# Nanobody designs against redox-active disulfide protein 2

The target is redox-active disulfide protein 2 from unclassified Roseburia, or possibly one domain of it.

Target sequence: MKKELLNVKVVGRGCDKYFELLGIVQKAFHNKKQMVTIEEVNNEKEISRLGIRQMPALLVDGRMVVQGTTFETGMVMNALKEM

Starting nanobody, numbered sequentially: QVQLVESGGGSVQAGGSLRLSCAASGNIRSFQTVGWFRQAPGKEREGVAALLVEDGDEYYADSVKGRFTVSLDNAKNTVYLQMNSLKPEDTALYYCAADKYRENRFLFTRSEIDYWGQGTQVTVSA

Computed backbone of the complex, before any changes:
Amino acid sequence: MKKELLNVKVVGRGCDKYFELLGIVQKAFHNKKQMVTIEEVNNEKEISRLGIRQMPALLVDGRMVVQGTTFETGMVMNALKEM
Amino acid sequence: QVQLVESGGGSVQAGGSLRLSCAASGNIRSFQTVGWFRQAPGKEREGVAALLVEDGDEYYADSVKGRFTVSLDNAKNTVYLQMNSLKPEDTALYYCAADKYRENRFLFTRSEIDYWGQGTQVTVSA
Repeated sequence: MKKELLNVKVVGRGCDKYFELLGIVQKAFHNKKQMVTIEEVNNEKEISRLGIRQMPALLVDGRMVVQGTTFETGMVMNALKEM
Repeated sequence: QVQLVESGGGSVQAGGSLRLSCAASGNIRSFQTVGWFRQAPGKEREGVAALLVEDGDEYYADSVKGRFTVSLDNAKNTVYLQMNSLKPEDTALYYCAADKYRENRFLFTRSEIDYWGQGTQVTVSA
């Protein structure tokens, strides 16, 4: 089995949808033996550098998984499962 | 209060090697997870490597896998990052980080990490 560390970024300004997304991410990895670094990206310069057009957003190793408020828990969980 | 102090940074040409050290002021075996992060100019900070202290299991970002090795020297109370086959894109400020206890030791959440070093600069020229 590959011993991989995934870099996860959860981007937003601390609204309810941002915290909802952060919680889904933490839940998705809770039962996995997958090393994950989670960075909360809340600074406007950092957000702009990432090319985020809608918030909140979720990136895994630079790949956009979620952007905007229309995500659903099951869809996010499935997307993270395939990583 | 635990302090983490990084050293071993410097300048090297591409293809070279460096070994970073992270000396802890407290007992390193009291930590659950230790790891290395880096941030290059104009880029986002990223996790580079992590080690589960109890198990000795090592984890690496895909960008450094096969080139970097994280290790622990209990006698010297120090965490190391051996960096081989260095590339210009490895240029960054490297930070050591550690958690003492966490229910899920696989989640290394930036805002919840207990201790951070001040960083040591690594510069790799083409």

Nothing was measured in the lab; every structure and outcome here is a computational prediction.

## Design 1

The binder's Leu52 was changed to Pro, Tyr59 to Phe and Leu107 to Phe. In CDR2, Leu52 had rested on target Met35 and Tyr59 on target Lys3, Glu4 and Met35; Leu107, in CDR3, had touched target Gln26 and Phe29.

Predicted binding was weaker than for the starting design. Pro52 and Phe59 kept their partners, but Phe107 only grazed the target, and CDR3 lost its backbone hydrogen bonds to target Ile38. The larger ring may have displaced the loop.

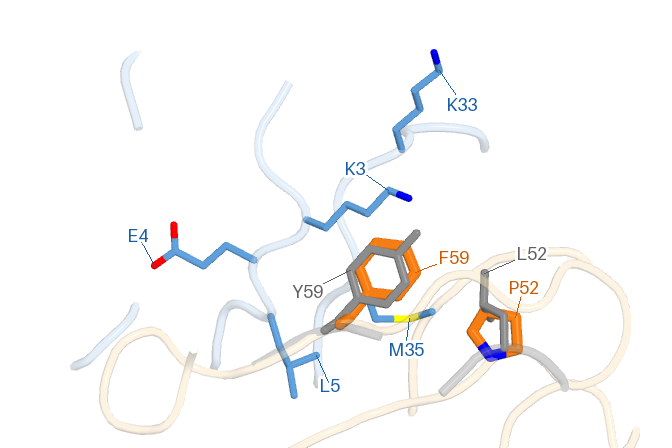
Tyr59 to Phe and Leu52 to Pro near target Lys3, Glu4 and Met35, with old side chains gray, new ones orange and target residues blue. Only one of the repeated predictions is pictured each time, with dashes for its possible hydrogen bonds; the text counts only contacts that most of the models share.

## Design 2

Leu52 to Ser shortened a side chain lying on target Met35, and Ser111 to His replaced a hydrogen-bond partner of target Glu40.

Predicted binding was essentially unchanged, and the starting design stayed. Ser52 left the target and His111 only brushed it. A new backbone hydrogen bond between binder Glu58 and target Lys3 perhaps helped compensate.

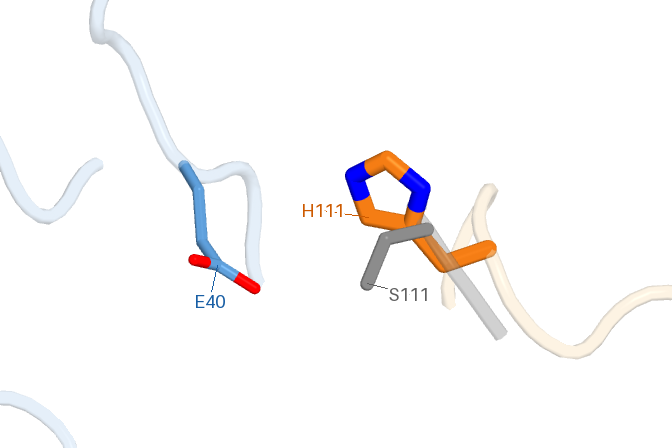
Ser111 to His beside target Glu40.

## Design 3

The changes were Tyr59 to Thr, Phe106 to His and Ser111 to Asp. Tyr59 and Phe106 had both covered target Met35, with Phe106 also touching target Lys33 and Gln34; Ser111 had bonded to target Glu40.

Predicted binding fell sharply, leaving no reliable pose. Lost hydrophobic cover and a carboxylate near target Glu40 were both plausible causes.

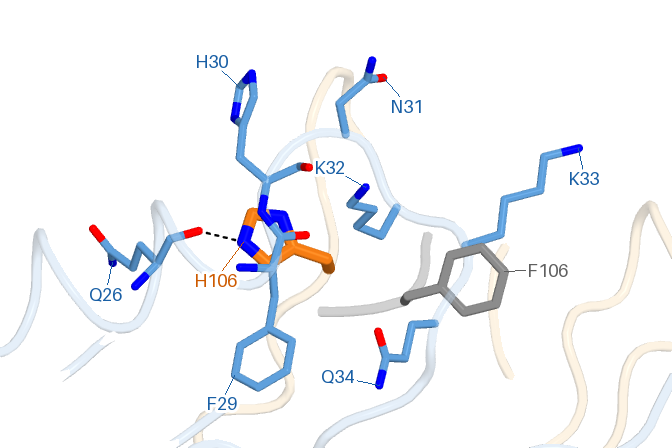
Phe106 to His near target Phe29, Lys33 and Gln34.

## Design 4

Tyr59 to Phe came with Arg105 to His and Phe108 to Glu. Tyr59 had lain against target Met35, which Arg105 barely reached. Phe108 had leaned on target Thr37, its backbone hydrogen-bonded to target Val36 and Ile38.

Predicted binding was much weaker, and the binder could not be placed confidently. Burying a charge against that target strand may have been costly.

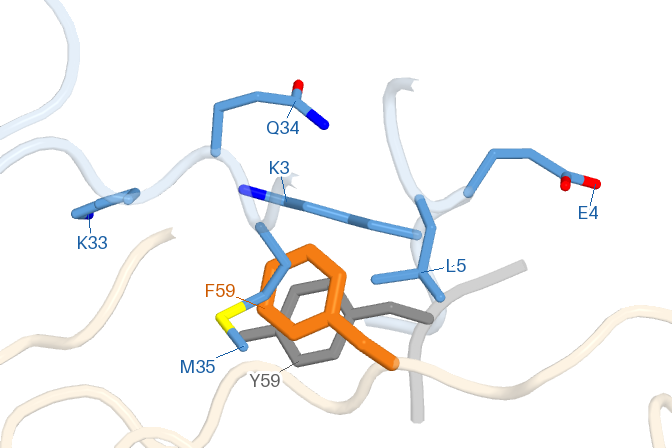
Tyr59 to Phe near target Lys3, Glu4 and Met35.

## Design 5

This design changed Tyr59 to Arg, Thr109 to Asn and Ser111 to Thr. The old residues had contacted the target's Lys3, Glu4 and Met35 patch, its Ile38 and its Glu40, respectively.

Predicted binding was greatly reduced. No dependable pose emerged, so contacts could not explain why.

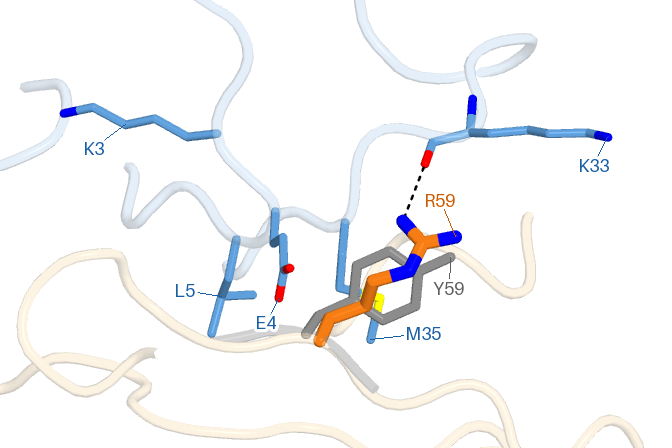
Tyr59 to Arg near target Lys3, Glu4 and Met35.

## Design 6

Tyr59 to Phe was combined with Asp99 to Thr and Arg110 to Asn. Tyr59 had packed on target Lys3, Glu4 and Met35, while Asp99 had no steady partner. Arg110 had lain against target Glu39, with a backbone bond to target Ile38.

Predicted binding improved, making this the best design so far. Phe59 and Asn110 preserved those contacts, and Thr99 made none. Asn110 also hydrogen-bonded to the backbone of target Glu40, suggesting that a short amide suited the strand's edge, although no change was tested alone.

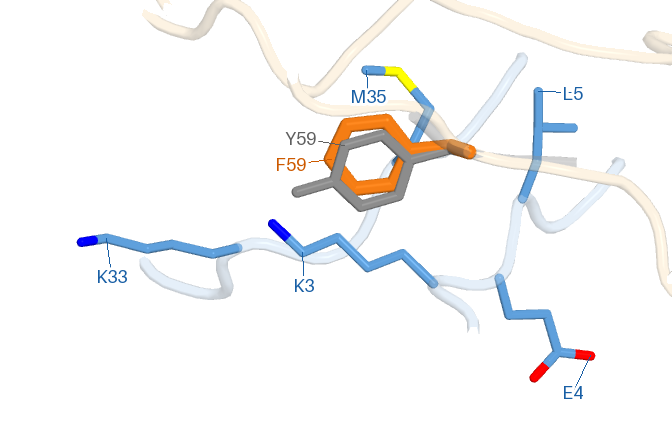
Tyr59 to Phe against target Lys3, Glu4 and Met35.

## Design 7

The best design so far received Leu52 to Pro, Leu107 to Phe and Phe108 to Ile. Leu52 had touched target Met35, Leu107 target Val36, and Phe108 the target strand from Val36 to Ile38.

The result was weaker predicted binding. Pro52 held its contact, but Phe107 and Ile108 only skimmed the target. As in design 1, backbone pairing suffered, possibly because Phe107 fitted poorly.

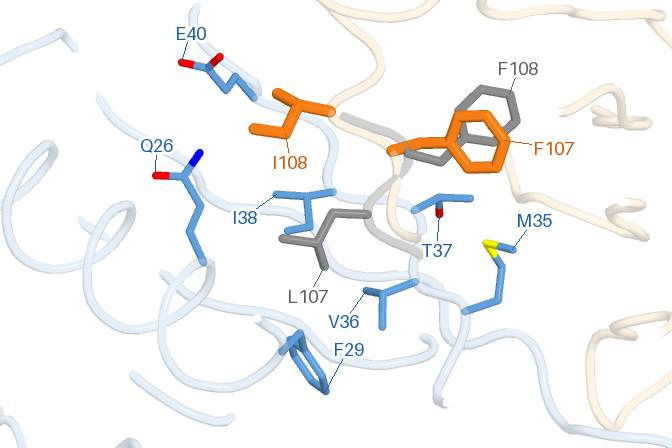
Leu107 to Phe and Phe108 to Ile along target Val36, Thr37 and Ile38.

## Design 8

Phe59 to Tyr restored a hydroxyl beside target Lys3, Glu4 and Met35. Asn104 to Gly removed an amide bonded to the backbone of target His30, and Ile113 to Val shortened a residue with no steady contact.

Predicted binding was far weaker. Gly104 bonded to target Asn31 instead, while the binder's framework lost contacts with target Lys9, Thr37 and Arg49. Without the amide anchor, the binder may have shifted.

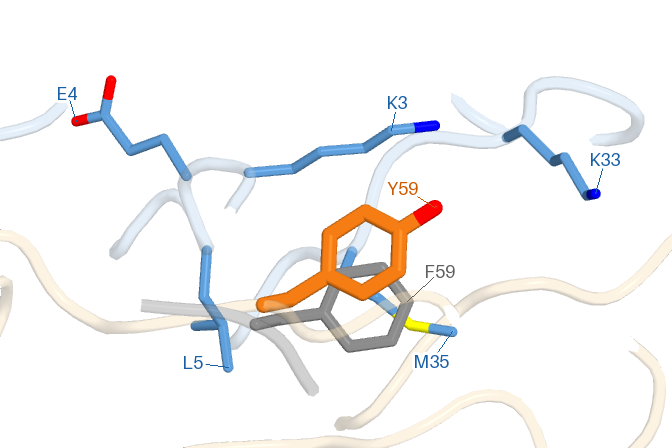
Phe59 to Tyr near target Lys3, Glu4 and Met35.

## Design 9

Here the changes were Ala50 to Gly, Leu107 to Phe and Phe108 to Tyr. The old side chains had met target Met35, Val36 and Thr37, respectively.

Predicted binding was reduced. Phe107 packed broadly, but Gly50 hardly reached the target, Tyr108 lost target Thr37, and binder Arg45 lost its salt bridge to target Glu39. These losses apparently outweighed the added packing.

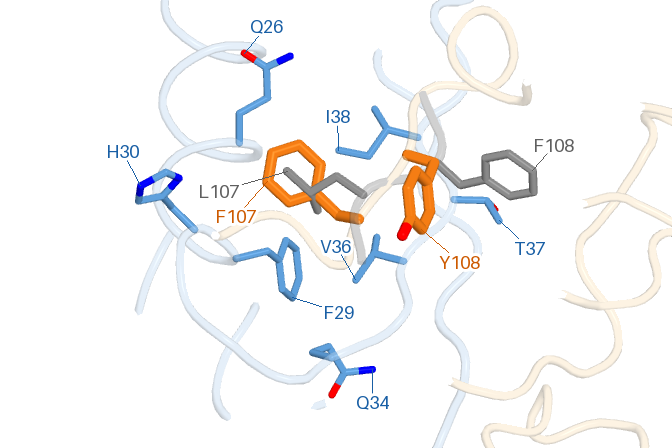
Leu107 to Phe and Phe108 to Tyr near target Phe29, Val36 and Ile38.

## Design 10

Phe108 to Ile was joined by Thr109 to Glu and Glu112 to Lys. Phe108 had packed on target Thr37 and Thr109 on target Ile38; Glu112 had no steady contact.

Predicted binding was stronger, and this became the best design so far. Ile108 kept the backbone pairing and touched target Met35 as well as Thr37, while Lys112 stayed clear. Glu109 hydrogen-bonded to target Gln26, despite lying near the like-charged target Glu40. A strand-favoring branched residue at 108 and longer reach at 109 could both have helped.

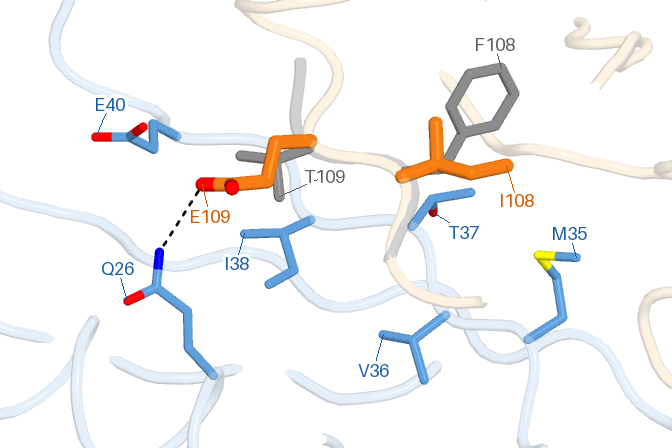
Phe108 to Ile and Thr109 to Glu near target Gln26, Thr37 and Ile38.

## Design 11

Ala50 to Trp, Glu58 to Ser and Ile108 to Glu were tried together. Ala50 and Ile108 had both contacted target Met35, and Glu58 had grazed target Lys3.

Predicted binding dropped steeply, with no credible pose. Trp50 may have crowded a tight space, and Glu108 again put charge into a packed site.

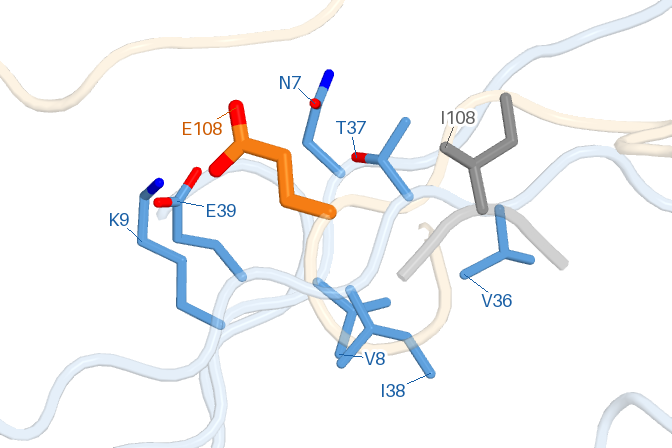
Ile108 to Glu near target Val36, Thr37 and Ile38, overlaid on the earlier pose.

## Design 12

Leu52 to Pro was paired with Leu107 to Phe. Leu52 had rested on target Met35, and Leu107 on target Gln26, Val36 and Ile38.

Predicted binding weakened. Phe107 added target Val25, but binder Ile108 lost its packing on target Met35, as did Asn110 on target Glu39. The ring may have gained contact at its neighbors' expense, though Pro52 could also have contributed.

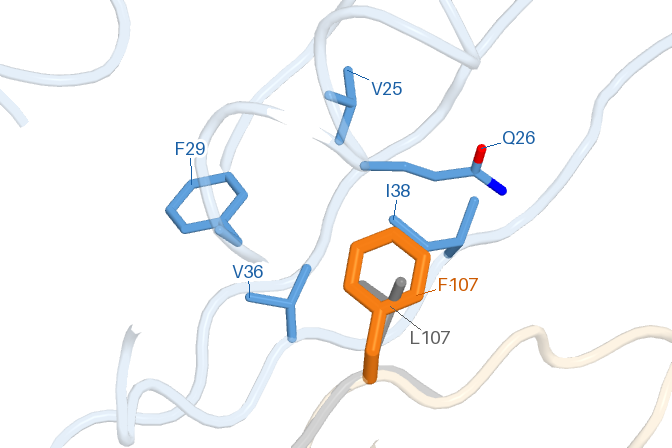
Leu107 to Phe among target Val25, Gln26, Val36 and Ile38.

## Design 13

The changes were Asp57 to Val, Glu58 to Met and Asn110 to Leu. Asp57 had formed a salt bridge with target Lys3, which Glu58 brushed, and Asn110 had hydrogen-bonded to target Glu39.

Predicted binding was much reduced and the pose uncertain. Hydrophobic side chains could not make those polar bonds, a likely reason.

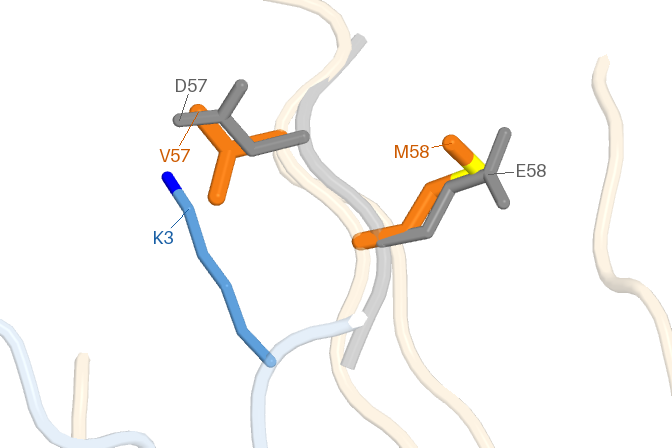
Asp57 to Val and Glu58 to Met near target Lys3, overlaid on the earlier pose.

## Design 14

Leu52 to Pro, beside target Met35, came with Glu109 to Thr, at a position that had bonded to target Gln26 and touched Ile38.

This gave weaker predicted binding. Pro52 kept its contact, but Thr109 lost target Gln26, probably for lack of reach, and binder Ile108 lost its side-chain packing.

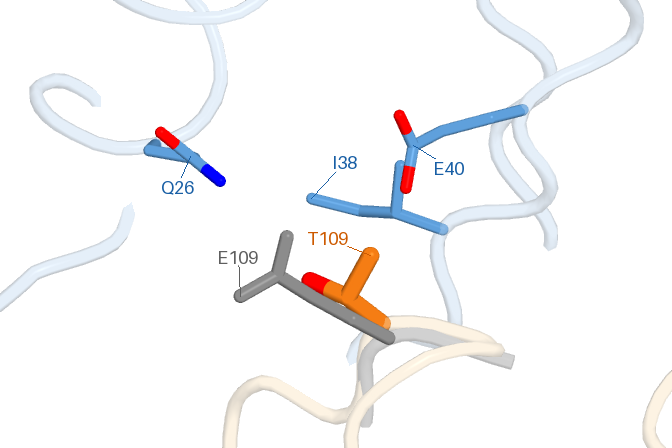
Glu109 to Thr near target Gln26, Ile38 and Glu40.

## Design 15

Glu58 to Asp shortened a residue that only grazed target Lys3, and Lys100 to Gly removed a side chain with no steady contact.

Predicted binding improved, giving a new best design so far. Neither position gained a partner, but binder Asn104 added a hydrogen bond to the backbone of target Lys32. Gly100 may have let CDR3 settle, though the contacts explained little.

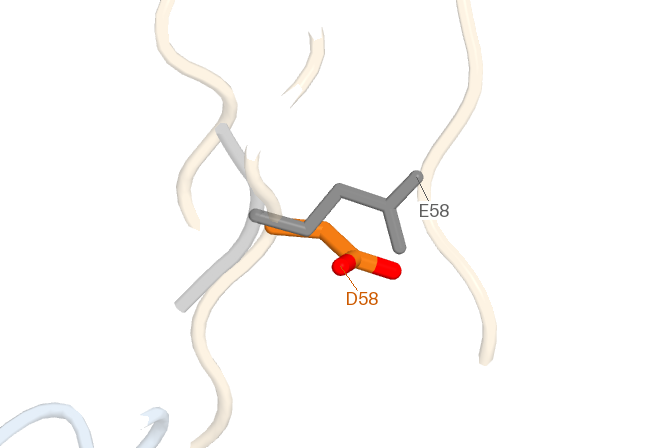
Glu58 to Asp, with no target residue close enough to draw.

## Design 16

Asp58 to Glu, Ile108 to Phe and Glu109 to Thr restored starting residues. Asp58 had brushed target Lys3, Ile108 had packed on target Thr37, and Glu109 had bonded to target Gln26.

Predicted binding was reduced. Phe108 kept the strand pairing, but the bond to target Gln26 disappeared, along with binder Asn104's bonds to target Phe29 and Lys32. CDR3 seemed less well anchored around the target's helix.

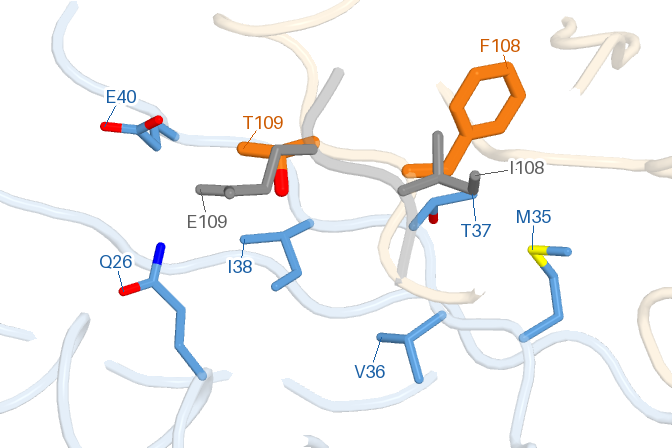
Ile108 to Phe and Glu109 to Thr near target Gln26, Thr37 and Ile38.

## Design 17

This design changed Asp58 to Thr, Asn104 to Glu and Ile108 to Arg. Asp58 had grazed target Lys3, Asn104 had bonded to the target backbone at Phe29, His30 and Lys32, and Ile108 had lain on target Thr37.

Predicted binding was far weaker, without a trustworthy pose. Glu cannot donate side-chain hydrogen bonds to backbone carbonyls, and Arg108 probably brought unwelcome charge and bulk.

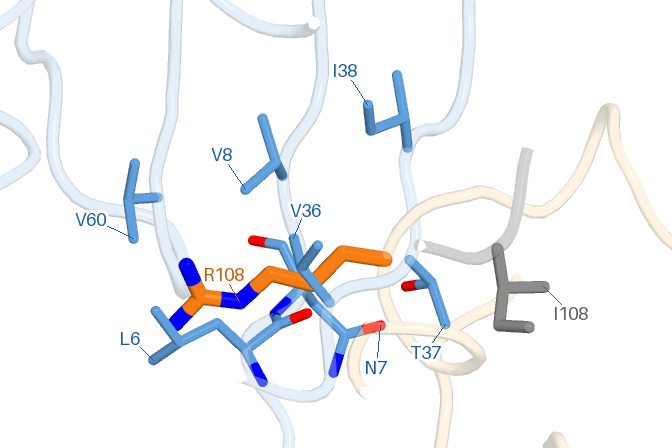
Ile108 to Arg near target Val36, Thr37 and Ile38, overlaid on the earlier pose.

## Design 18

Phe59 to Arg replaced a ring on target Lys3 and Met35, and Asn110 to Gln lengthened an amide bonded to target Glu39.

Predicted binding declined. Arg59 reached the backbone of target Lys33, but binder Asp57 lost its salt bridge to target Lys3, and Gln110 lost the hydrogen bond to target Glu39. Added positive charge and extra length may each have interfered.

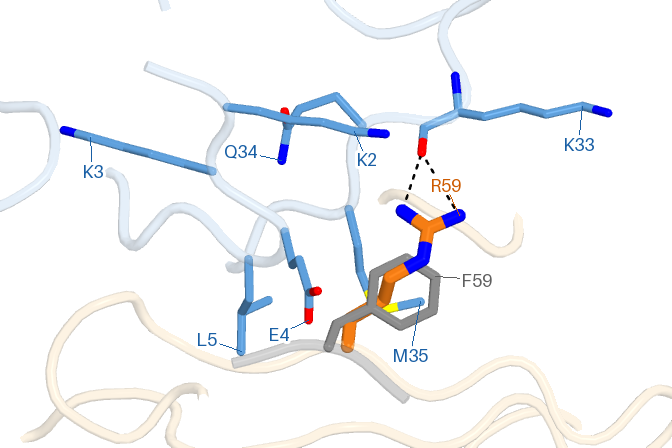
Phe59 to Arg near target Lys3, Glu4, Lys33 and Met35.

## Design 19

The changes were Phe59 to Met, Phe106 to Val and Ile108 to Trp. Both phenylalanines had covered target Met35, and Ile108 had packed on target Thr37.

Predicted binding was greatly weakened, and no pose was convincing. Losing both rings probably loosened the packing, and Trp108 may have been too large.

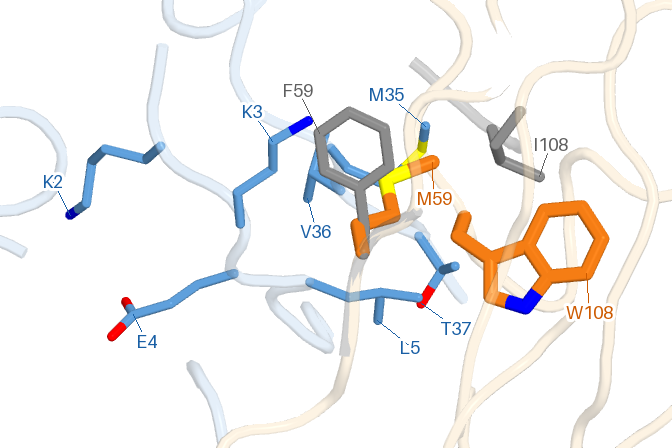
Phe59 to Met and Ile108 to Trp near target Met35 and Thr37, overlaid on the earlier pose.

## The best design and what the target wants

Design 15 was best overall, with a confidently modelled interface and far stronger predicted binding than the start. It carried Glu58 to Asp, Tyr59 to Phe, Asp99 to Thr, Lys100 to Gly, Phe108 to Ile, Thr109 to Glu, Arg110 to Asn and Glu112 to Lys.

Final sequence: QVQLVESGGGSVQAGGSLRLSCAASGNIRSFQTVGWFRQAPGKEREGVAALLVEDGDDFYADSVKGRFTVSLDNAKNTVYLQMNSLKPEDTALYYCAATGYRENRFLIENSKIDYWGQGTQVTVSA

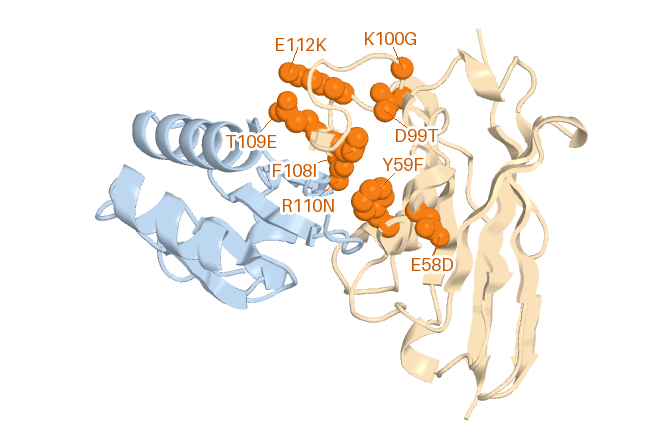
The final complex, with the target pale blue, the binder pale orange and changed side chains as orange spheres.

The predictions favored CDR3 backbone pairing with target Val36 and Ile38 through binder positions 106, 108 and 110, with Leu107 and Ile108 packed alongside. Around target Met35, they favored aromatic rings at binder 59 and 106 and a small Ala50. The preferred polar partners were binder Asn104 for the target backbone near His30, Glu109 for target Gln26, Asn110 for target Glu39 and Asp57 for target Lys3. Binder framework residues Phe37, Glu44 and Arg45 added contacts but were never varied.

The predictions disfavored designs carrying Pro52, Phe107, a charged residue or Trp at 108, or replacements for Asn104 or Phe106. Because changes always came in groups, these preferences remain inferences about individual positions.